# Designing a nanobody against an MmcQ/YjbR family DNA-binding protein

The target is an MmcQ/YjbR family DNA-binding protein from Carnobacterium.

Target sequence: MNIASRQAFLTAEGKKLAGAKVALKEEWGSMAFTVGDKLYALMGENKDGKEIITVKGLPEDNERLREDFHSVTYGYYMNKTHWISIDLSTTELEDGHILVLLKKSYHLIVEKLPKKIQKELQNTKEMN

Starting nanobody, numbered sequentially along the chain: QVQLVETGGGLVQAGGSLRLSCAASGSTFRILRMGWFRQAPGKEREFVATIRDNGVSTYYADSVKGRFTISRDNGKNMVYLQMHSLKPEDTAIYYCAARFIDPGEDPTLSVYWGQGTQVTVSS

This is the structural model for those sequences.
């Protein structure tokens, strides 16, 4: 399993989501996944130098994931209830599972955007 | 929410040394990374070095590796760029920058920039 390949996979998939931007600023050591100027994921090193991706989830799902997987911890620099961090060196979670969590994060963020913006994202989706 | 002030720039002969300082004020506990960028006349701004909130994890542009050292104080409010073996091509305005996470349930990511300090390396 290759962290760089996983990072590239998640970046590519993250860019496909309607209105999504993934900023490639490797010098900052973090890659920001945004929609409507809100983060839906942050990928980069935590304070211990581990490569992680931090995503939003439902509180009950987040609690379950942290209980089930050593690779899942409280969201780095984020609200502890609503965000989790996933160690990208994990063998407990496959790329497909991490992608599902990334997409759930995207949708949770989009749901809270102003309805005008949500409508614009639906129109943009047909162009991508 | 964060203000950055650079000091330490100046004129120095090739082979010389300078130490740049950046003081951060405001909500500094939300700073994920601090770093230095530079811009020479007629060129695009380029990355120089960054340091993580842990004060240890550092990242350097290839052009400055082995010559420049970034460091951060224990309070994480001061960041330093120690420059040695300076070359004329290091001449630029050096900007301190901070990557900042705005708080909230759904945070945003911002970059704050200082005003810049001039470094001039004469042959």
């Amino acid at each position: 399993m290759n962290i760089a390949s996983r990072q590239a996979f998640l970046t590519a998939e993250g860019k496909k989501l309607a209105g999504a931007k993934v900023a490639l600023k490797e010098e900052w050591g973090s890659m920001a996944f945004t929609v409507g100027d809100k983060l839906y994921a942050l990928m980069g090193e935590n304070k211990d130098g581990k490569e992680i991706i931090t995503v939003k989830g439902l509180p009950e799902d987040n609690e379950r994931l942290r209980e089930d997987f050593h690779s899942v911890t409280y969201g780095y620099y984020m609200n502890k209830t609503h965000w989790i961090s996933i160690d990208l060196s994990t063998t407990e979670l496959e790329d497909g599972h991490i992608l599902v969590l990334l997409k759930k994060s995207y949708h949770l963020i989009v749901e809270k955007l102003p309805k005008k913006i949500q409508k614009e994202l639906q129109n943009t989706k047909e162009m991508n | 929410q964060v203000q950055l002030v650079e000091t330490g720039g100046g004129l120095v002969q090739a082979g010389g040394s300078l130490r740049l300082s950046c003081a951060a004020s405001g909500s500094t506990f939300r700073i994920l990374r601090m770093g230095w960028f530079r811009q020479a006349p007629g060129k695009e701004r380029e990355f120089v070095a960054t340091i993580r909130d842990n004060g240890v994890s550092t990242y350097y542009a290839d052009s400055v590796k082995g010559r420049f050292t970034i460091s951060r104080d224990n309070g994480k409010n001061m960041v330093y760029l120690q420059m040695h073996s300076l070359k004329p091509e290091d001449t630029a305005i050096y900007y301190c920058a901070a990557r900042f996470i705005d708080p909230g349930e759904d945070p945003t990511l911002s970059v704050y920039w200082g005003q810049g300090t001039q470094v001039t390396v004469s042959s």

All structures and binding effects here are computed predictions, not measurements.

## 1. I101S

Q: What happens when I101S puts a small polar side chain in the binder's CDR3?

A: Predicted binding is weaker, so the starting design remains the reference for comparison. Ile101 rests against target Tyr77. The variant cannot be placed reliably on the target, but serine probably offers that ring too little nonpolar surface.

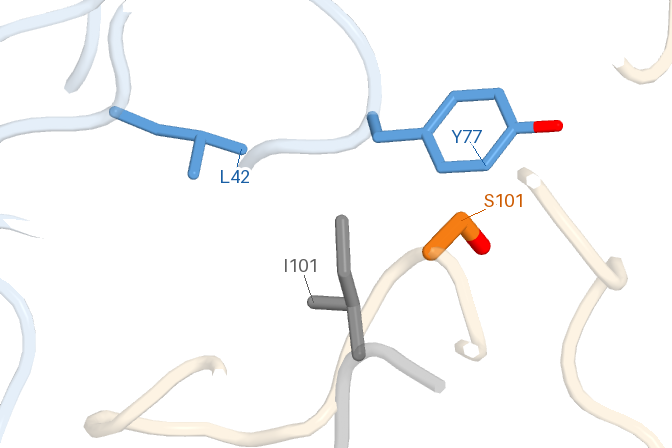
I101S overlaid on the earlier pose near target Leu42 and Tyr77, with the old side chain gray, the new one orange and target residues blue. These views use one predicted model apiece and draw its polar contacts as dashes; the description keeps to bonds found in a majority of the models.

## 2. E105W

Q: How does E105W, which trades a CDR3 acid for a large aromatic, compare?

A: It ranks lower and is dropped. Binder Glu105 forms salt bridges with target Lys56 and Lys112, touches His82, and hydrogen-bonds through its backbone to Trp83. The new pose is uncertain, but losing the negative charge beside two lysines is a likely cost.

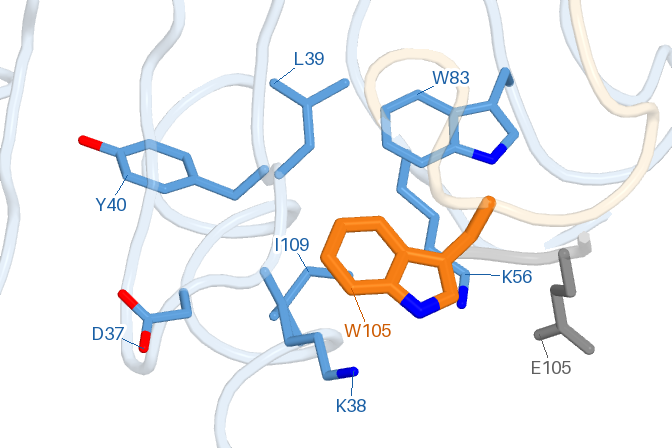
E105W among target residues including Lys38, Lys56 and Trp83.

## 3. E105D

Q: What about E105D, a shorter acid at the same position?

A: Predicted binding is again weaker, and Glu105 stays. No dependable pose emerges. Since aspartate keeps the charge, the result suggests that glutamate's reach toward the target lysines also matters.

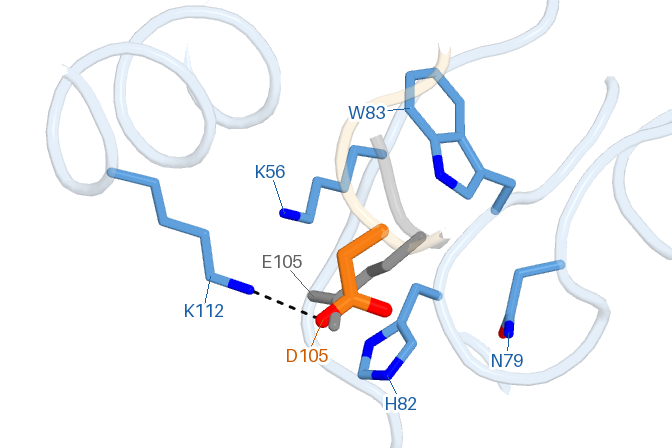
E105D near target Lys56, His82 and Lys112.

## 4. L109Q

Q: What does L109Q do in CDR3?

A: The variant ranks lower, leaving the reference unchanged. Binder Leu109 makes a hydrophobic contact with target Leu39. Glutamine is similar in size but polar, so it plausibly suits that neighbor less well, although its placement is unresolved.

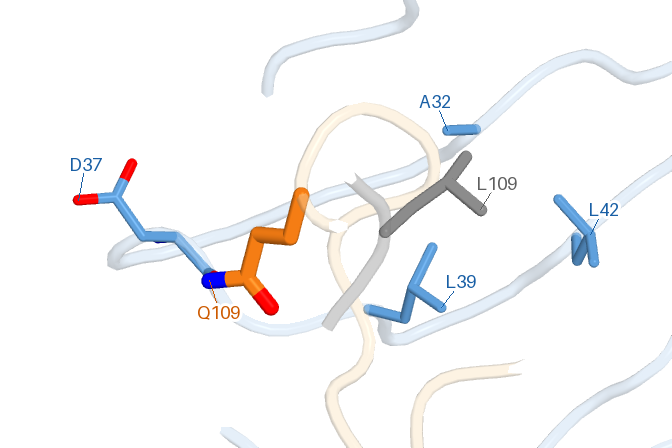
L109Q overlaid on the earlier pose near target Ala32, Asp37, Leu39 and Leu42.

## 5. F29D/D106L

Q: F29D/D106L adds an acid to CDR1 and removes one from CDR3. What is the net effect?

A: Predicted binding is stronger, and this variant becomes the reference. Binder position 29 only grazes target Tyr77, before and after. At position 106, leucine gives up aspartate's salt bridges to target Lys56 and Lys112, keeps the packing against Ile109 and Lys112, and adds Lys38. Lysine has a long hydrocarbon stem, so this charged patch can also accommodate a nonpolar partner.

Elsewhere, binder Arg52 gains a salt bridge to target Glu45, and binder Ile101 reaches target Met78. The contacts make Leu106 a plausible contributor, but neither change is tested alone.

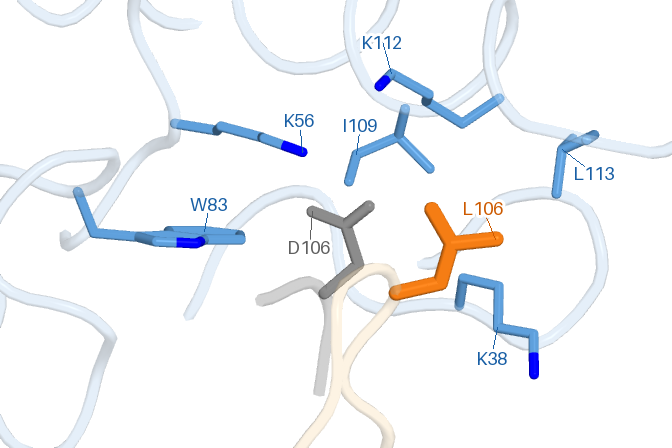
D106L near target Lys38, Lys56, Ile109 and Lys112.

## 6. L32M/L106R

Q: How does the binder fare with L32M/L106R, replacing leucines in CDR1 and CDR3?

A: It ranks lower, so both leucines stay. Met32 keeps the contact with target Tyr77 and adds target Leu42. Arg106 lies against target Lys38 and Lys112 and hydrogen-bonds to the latter's backbone, but loses Ile109. That loss, or a positive charge among lysines, may be responsible, though the two changes cannot be separated.

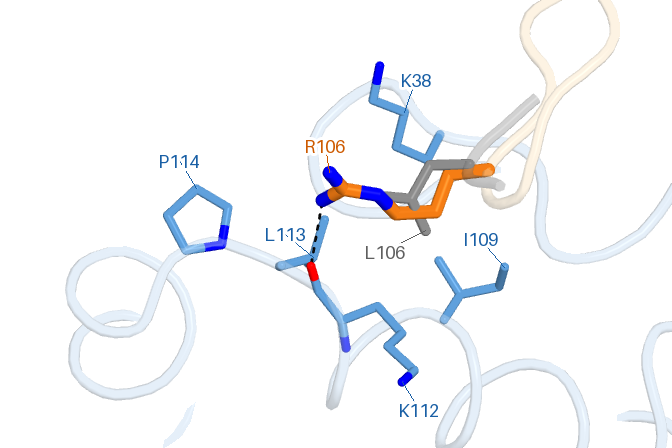
L106R beside target Lys38, Ile109 and Lys112.

## 7. R30N

Q: What follows when R30N removes a positive charge from CDR1?

A: Predicted binding is about the same, and the reference keeps Arg30. Both side chains only brush target Tyr77 in this comparison, which may explain why the swap matters little.

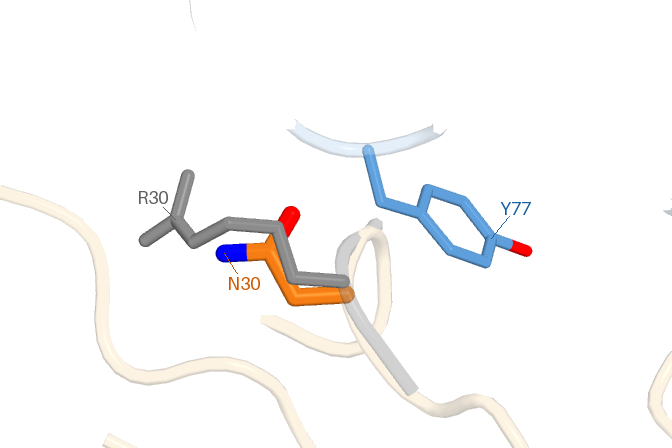
R30N beside target Tyr77.

## 8. R33K/I101S

Q: Where does R33K/I101S, spanning CDR1 and CDR3, rank?

A: It ranks far lower and is discarded. In the reference, Arg33 lies against target Trp28 and hydrogen-bonds to its backbone, while Ile101 contacts target Tyr77 and Met78. The variant has no trustworthy pose. I101S alone was already unfavorable in the starting design, so it probably contributes; the share due to Lys33 is unknown.

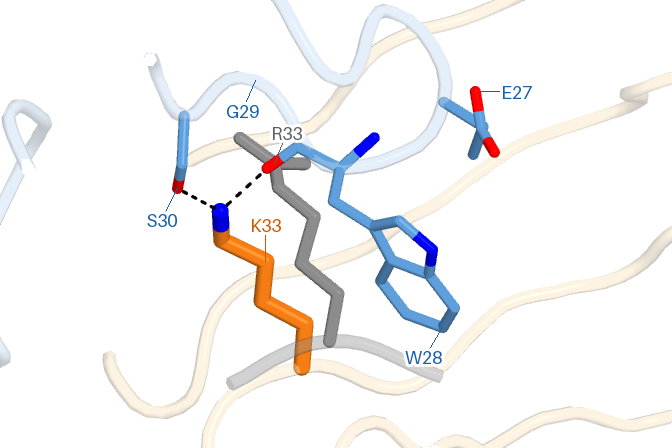
R33K near target Glu27, Trp28, Gly29 and Ser30.

## 9. D29P

Q: Proline restricts the backbone. What does D29P do in CDR1?

A: The ranking is essentially unchanged, and Asp29 is retained. Its faint contact with target Tyr77 disappears with proline, while binder Arg30 settles against that ring. The side chain at position 29 seems to contribute little directly.

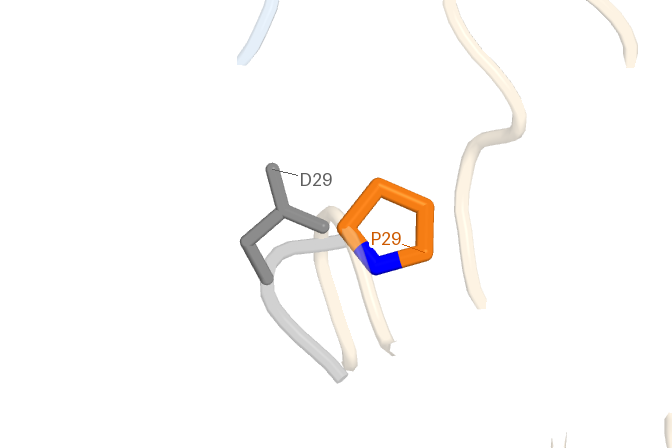
D29P, with the old binder overlaid on the new pose and no target residue close enough to draw.

## 10. T50Y

Q: What is the effect of T50Y, a much larger side chain in CDR2?

A: The variant ranks about level with the reference and is not adopted. Thr50 hydrogen-bonds to the backbone of target Glu27 and touches Trp28. Tyrosine keeps only the Trp28 contact, but binder Asn54 gains a hydrogen bond to the backbone of target Lys47. The loss and gain may offset each other.

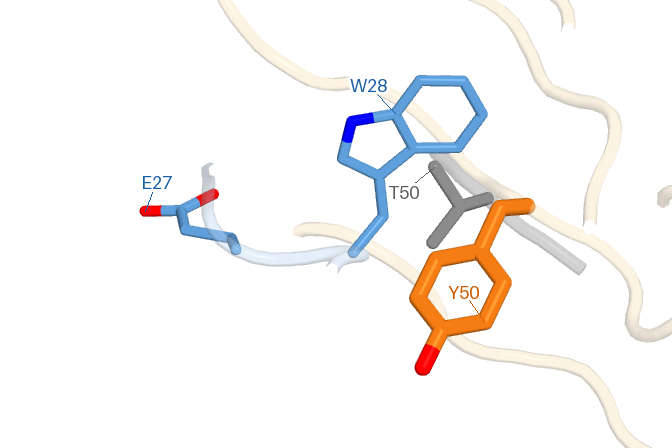
T50Y beside target Glu27 and Trp28.

## 11. L106I

Q: L106I swaps a CDR3 leucine for its isomer. How does it compare?

A: Predicted binding is far weaker, so Leu106 stays. Both residues contact target Lys38, Ile109 and Lys112, so the contacts do not explain the drop. Isoleucine branches closer to the backbone, which might strain this part of the loop.

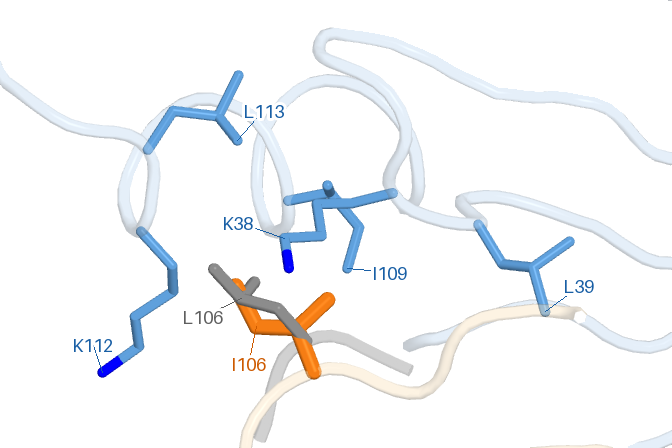
L106I near target Lys38, Ile109 and Lys112.

## 12. F100V

Q: What happens when F100V replaces a CDR3 aromatic with a smaller hydrophobic residue?

A: This variant ranks higher and becomes the reference. Neither residue makes a lasting contact with the target, leaving the gain unexplained by contacts. An indirect effect on the shape of CDR3 is one possibility.

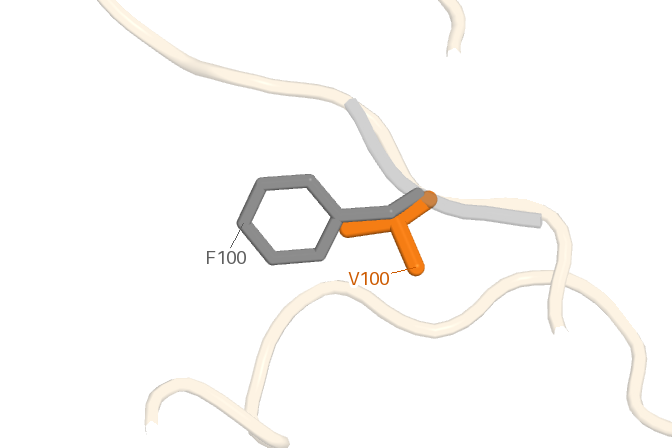
F100V, with no target residue close enough to draw.

## 13. I31D/E105I

Q: I31D/E105I puts an acid into CDR1 and a hydrophobic residue into CDR3. What results?

A: Predicted binding is weaker, and neither change is kept. Asp31 sits more firmly against target Tyr77 than Ile31 does. Ile105 preserves a hydrogen bond from its backbone to target Lys56, but loses glutamate's packing and salt bridge with Lys112.

Binder Arg99 gains a hydrogen bond to target Ser30, and binder Pro107 gains packing against target Leu39. However, binder Arg30 and Leu32 lose their contacts with target Tyr77, and binder Asn54 loses target Lys47. A cost from the missing salt bridge would fit the earlier results at position 105, but Asp31 may share responsibility.

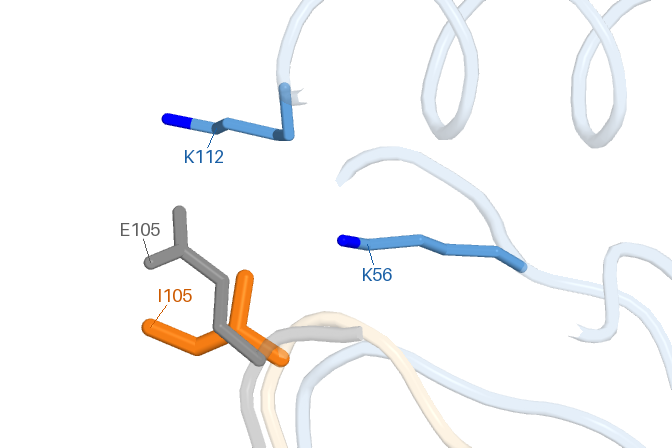
E105I beside target Lys56 and Lys112.

## 14. R33T

Q: How does R33T, a short neutral residue in place of a CDR1 arginine, fare?

A: Predicted binding is stronger, making this the new reference. Like arginine, Thr33 rests against target Trp28 and hydrogen-bonds to its backbone, so neither interaction requires a long, charged side chain.

Nearby, binder Leu32 gains target Leu42. Binder Arg52 trades its packing and salt bridge with target Glu45 for packing against Gly29 and a hydrogen bond to that residue's backbone. Binder Thr50 loses its contact with target Trp28. The smaller residue may let the surrounding loops settle more favorably.

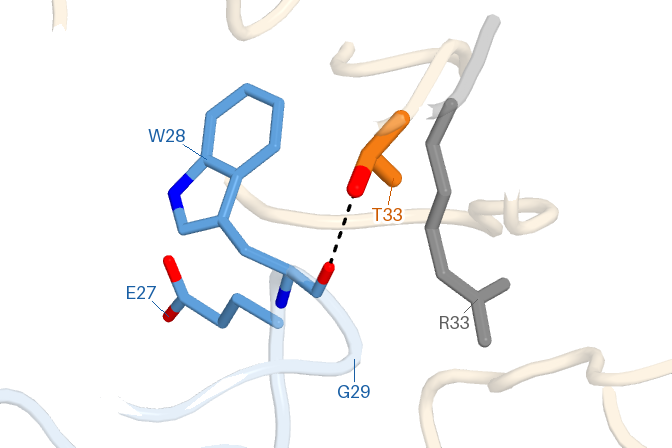
R33T near target Glu27, Trp28 and Gly29.

## 15. N54Y

Q: What does N54Y do by placing an aromatic ring in CDR2?

A: The variant ranks lower and is set aside. Asn54 hydrogen-bonds to target Glu45 and touches Lys47; tyrosine keeps only the latter contact. The backbone of binder Ile31 gains a hydrogen bond to target Tyr77, while binder Leu32 loses target Leu42. The compact amide appears better suited to this polar patch.

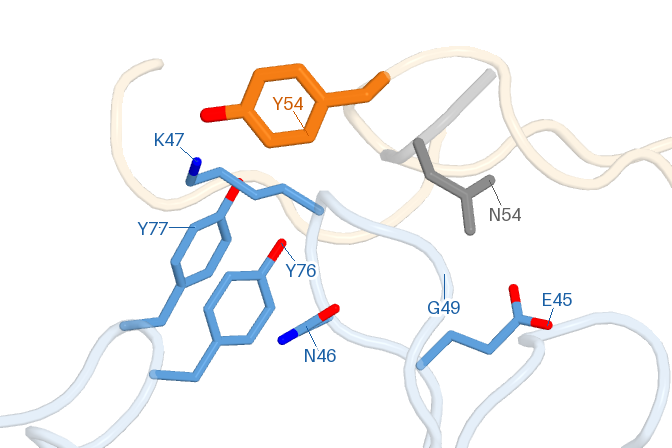
N54Y among target residues including Glu45, Lys47 and Tyr77.

## 16. I31K/I101Y

Q: I31K/I101Y replaces isoleucines in CDR1 and CDR3. What is the outcome?

A: Predicted binding is weaker, and both isoleucines remain. Position 31 only skims target Tyr77 either way. Tyr101 keeps target Tyr77 and Met78 and adds Leu39, but binder Leu32 loses target Leu42, and binder Asn54 loses its hydrogen bond to target Glu45. The larger ring may disturb the wider fit, though an effect of Lys31 cannot be excluded.

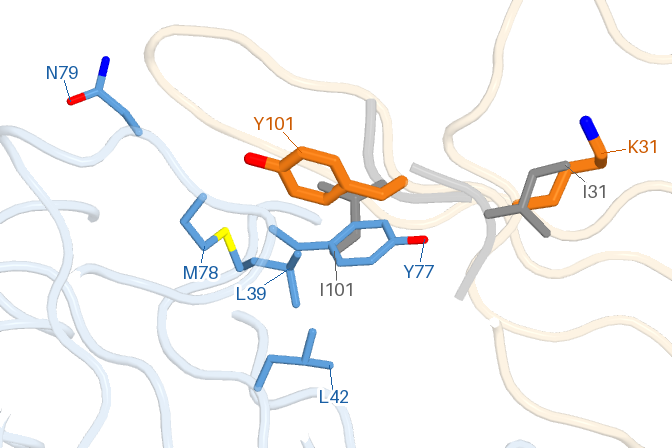
I31K/I101Y near target Leu39, Leu42, Tyr77 and Met78.

## 17. L106Y

Q: Where does L106Y, an aromatic at this CDR3 position, rank?

A: It ranks lower, and the reference stands. Tyr106 still meets target Ile109 and Lys112 but loses Lys38, and neighboring binder Glu105 loses its salt bridge to target Lys112. The ring probably fits this space less well than leucine does.

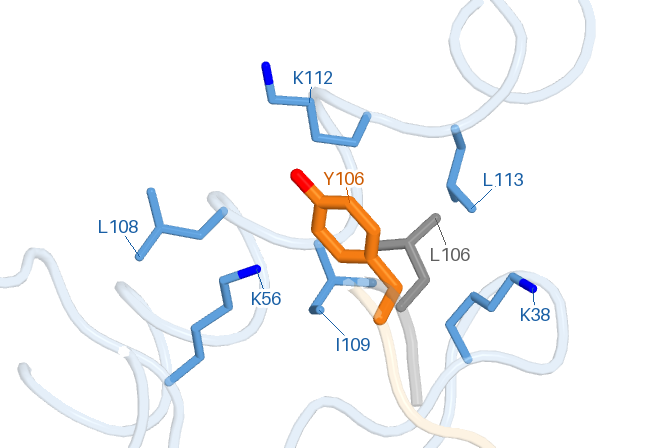
L106Y near target Lys38, Ile109 and Lys112.

## What this target wants from a binder

The best design is variant 14, which carries F29D/R33T/F100V/D106L. It ranks far higher than the start, and its interface is predicted with confidence.

Final sequence: QVQLVETGGGLVQAGGSLRLSCAASGSTDRILTMGWFRQAPGKEREFVATIRDNGVSTYYADSVKGRFTISRDNGKNMVYLQMHSLKPEDTAIYYCAARVIDPGELPTLSVYWGQGTQVTVSS

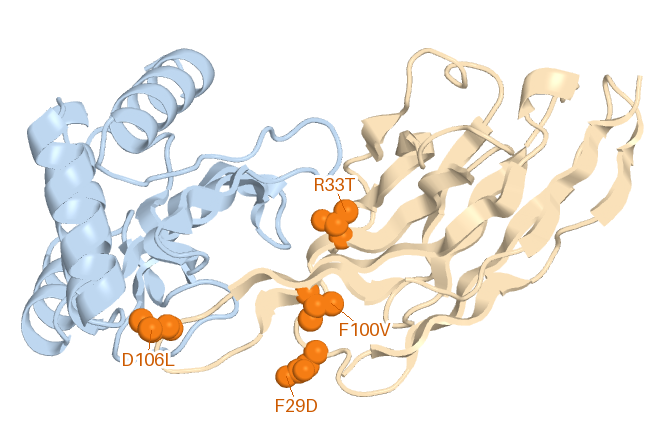
The final complex, with the target pale blue, the binder pale orange and side chains that differ from the start as orange spheres.

In the model, two target aromatics organize much of the interface. Trp28 is surrounded by binder Thr33, Phe37, Ala97, Arg99 and Val111, and Tyr77 by binder Arg30, Leu32, Asp53 and Ile101. Here the predictions favor a small hydrogen-bonding threonine at 33 and a hydrophobic isoleucine at 101. Beside target Glu45, they prefer the compact amide of binder Asn54 to tyrosine.

Along CDR3, the predictions favor a full-length glutamate at 105 for target Lys112, leucine specifically at 106 for target Lys38, Ile109 and Lys112, and nonpolar leucine at 109 for target Leu39. Binder Pro107, never varied, pairs its backbone with target Leu39 and rests against Met78 and Trp83. Valine is preferred to phenylalanine at binder position 100 despite having no steady contact, while positions 29, 30 and 50 tolerate the single changes tried.

The predictions argue against small or neutral polar replacements at binder positions 101 and 109, against shortening or removing the acid at 105, and against isoleucine, tyrosine and possibly arginine at 106. They also caution against assuming that a conservative swap is harmless or that an added contact is a gain.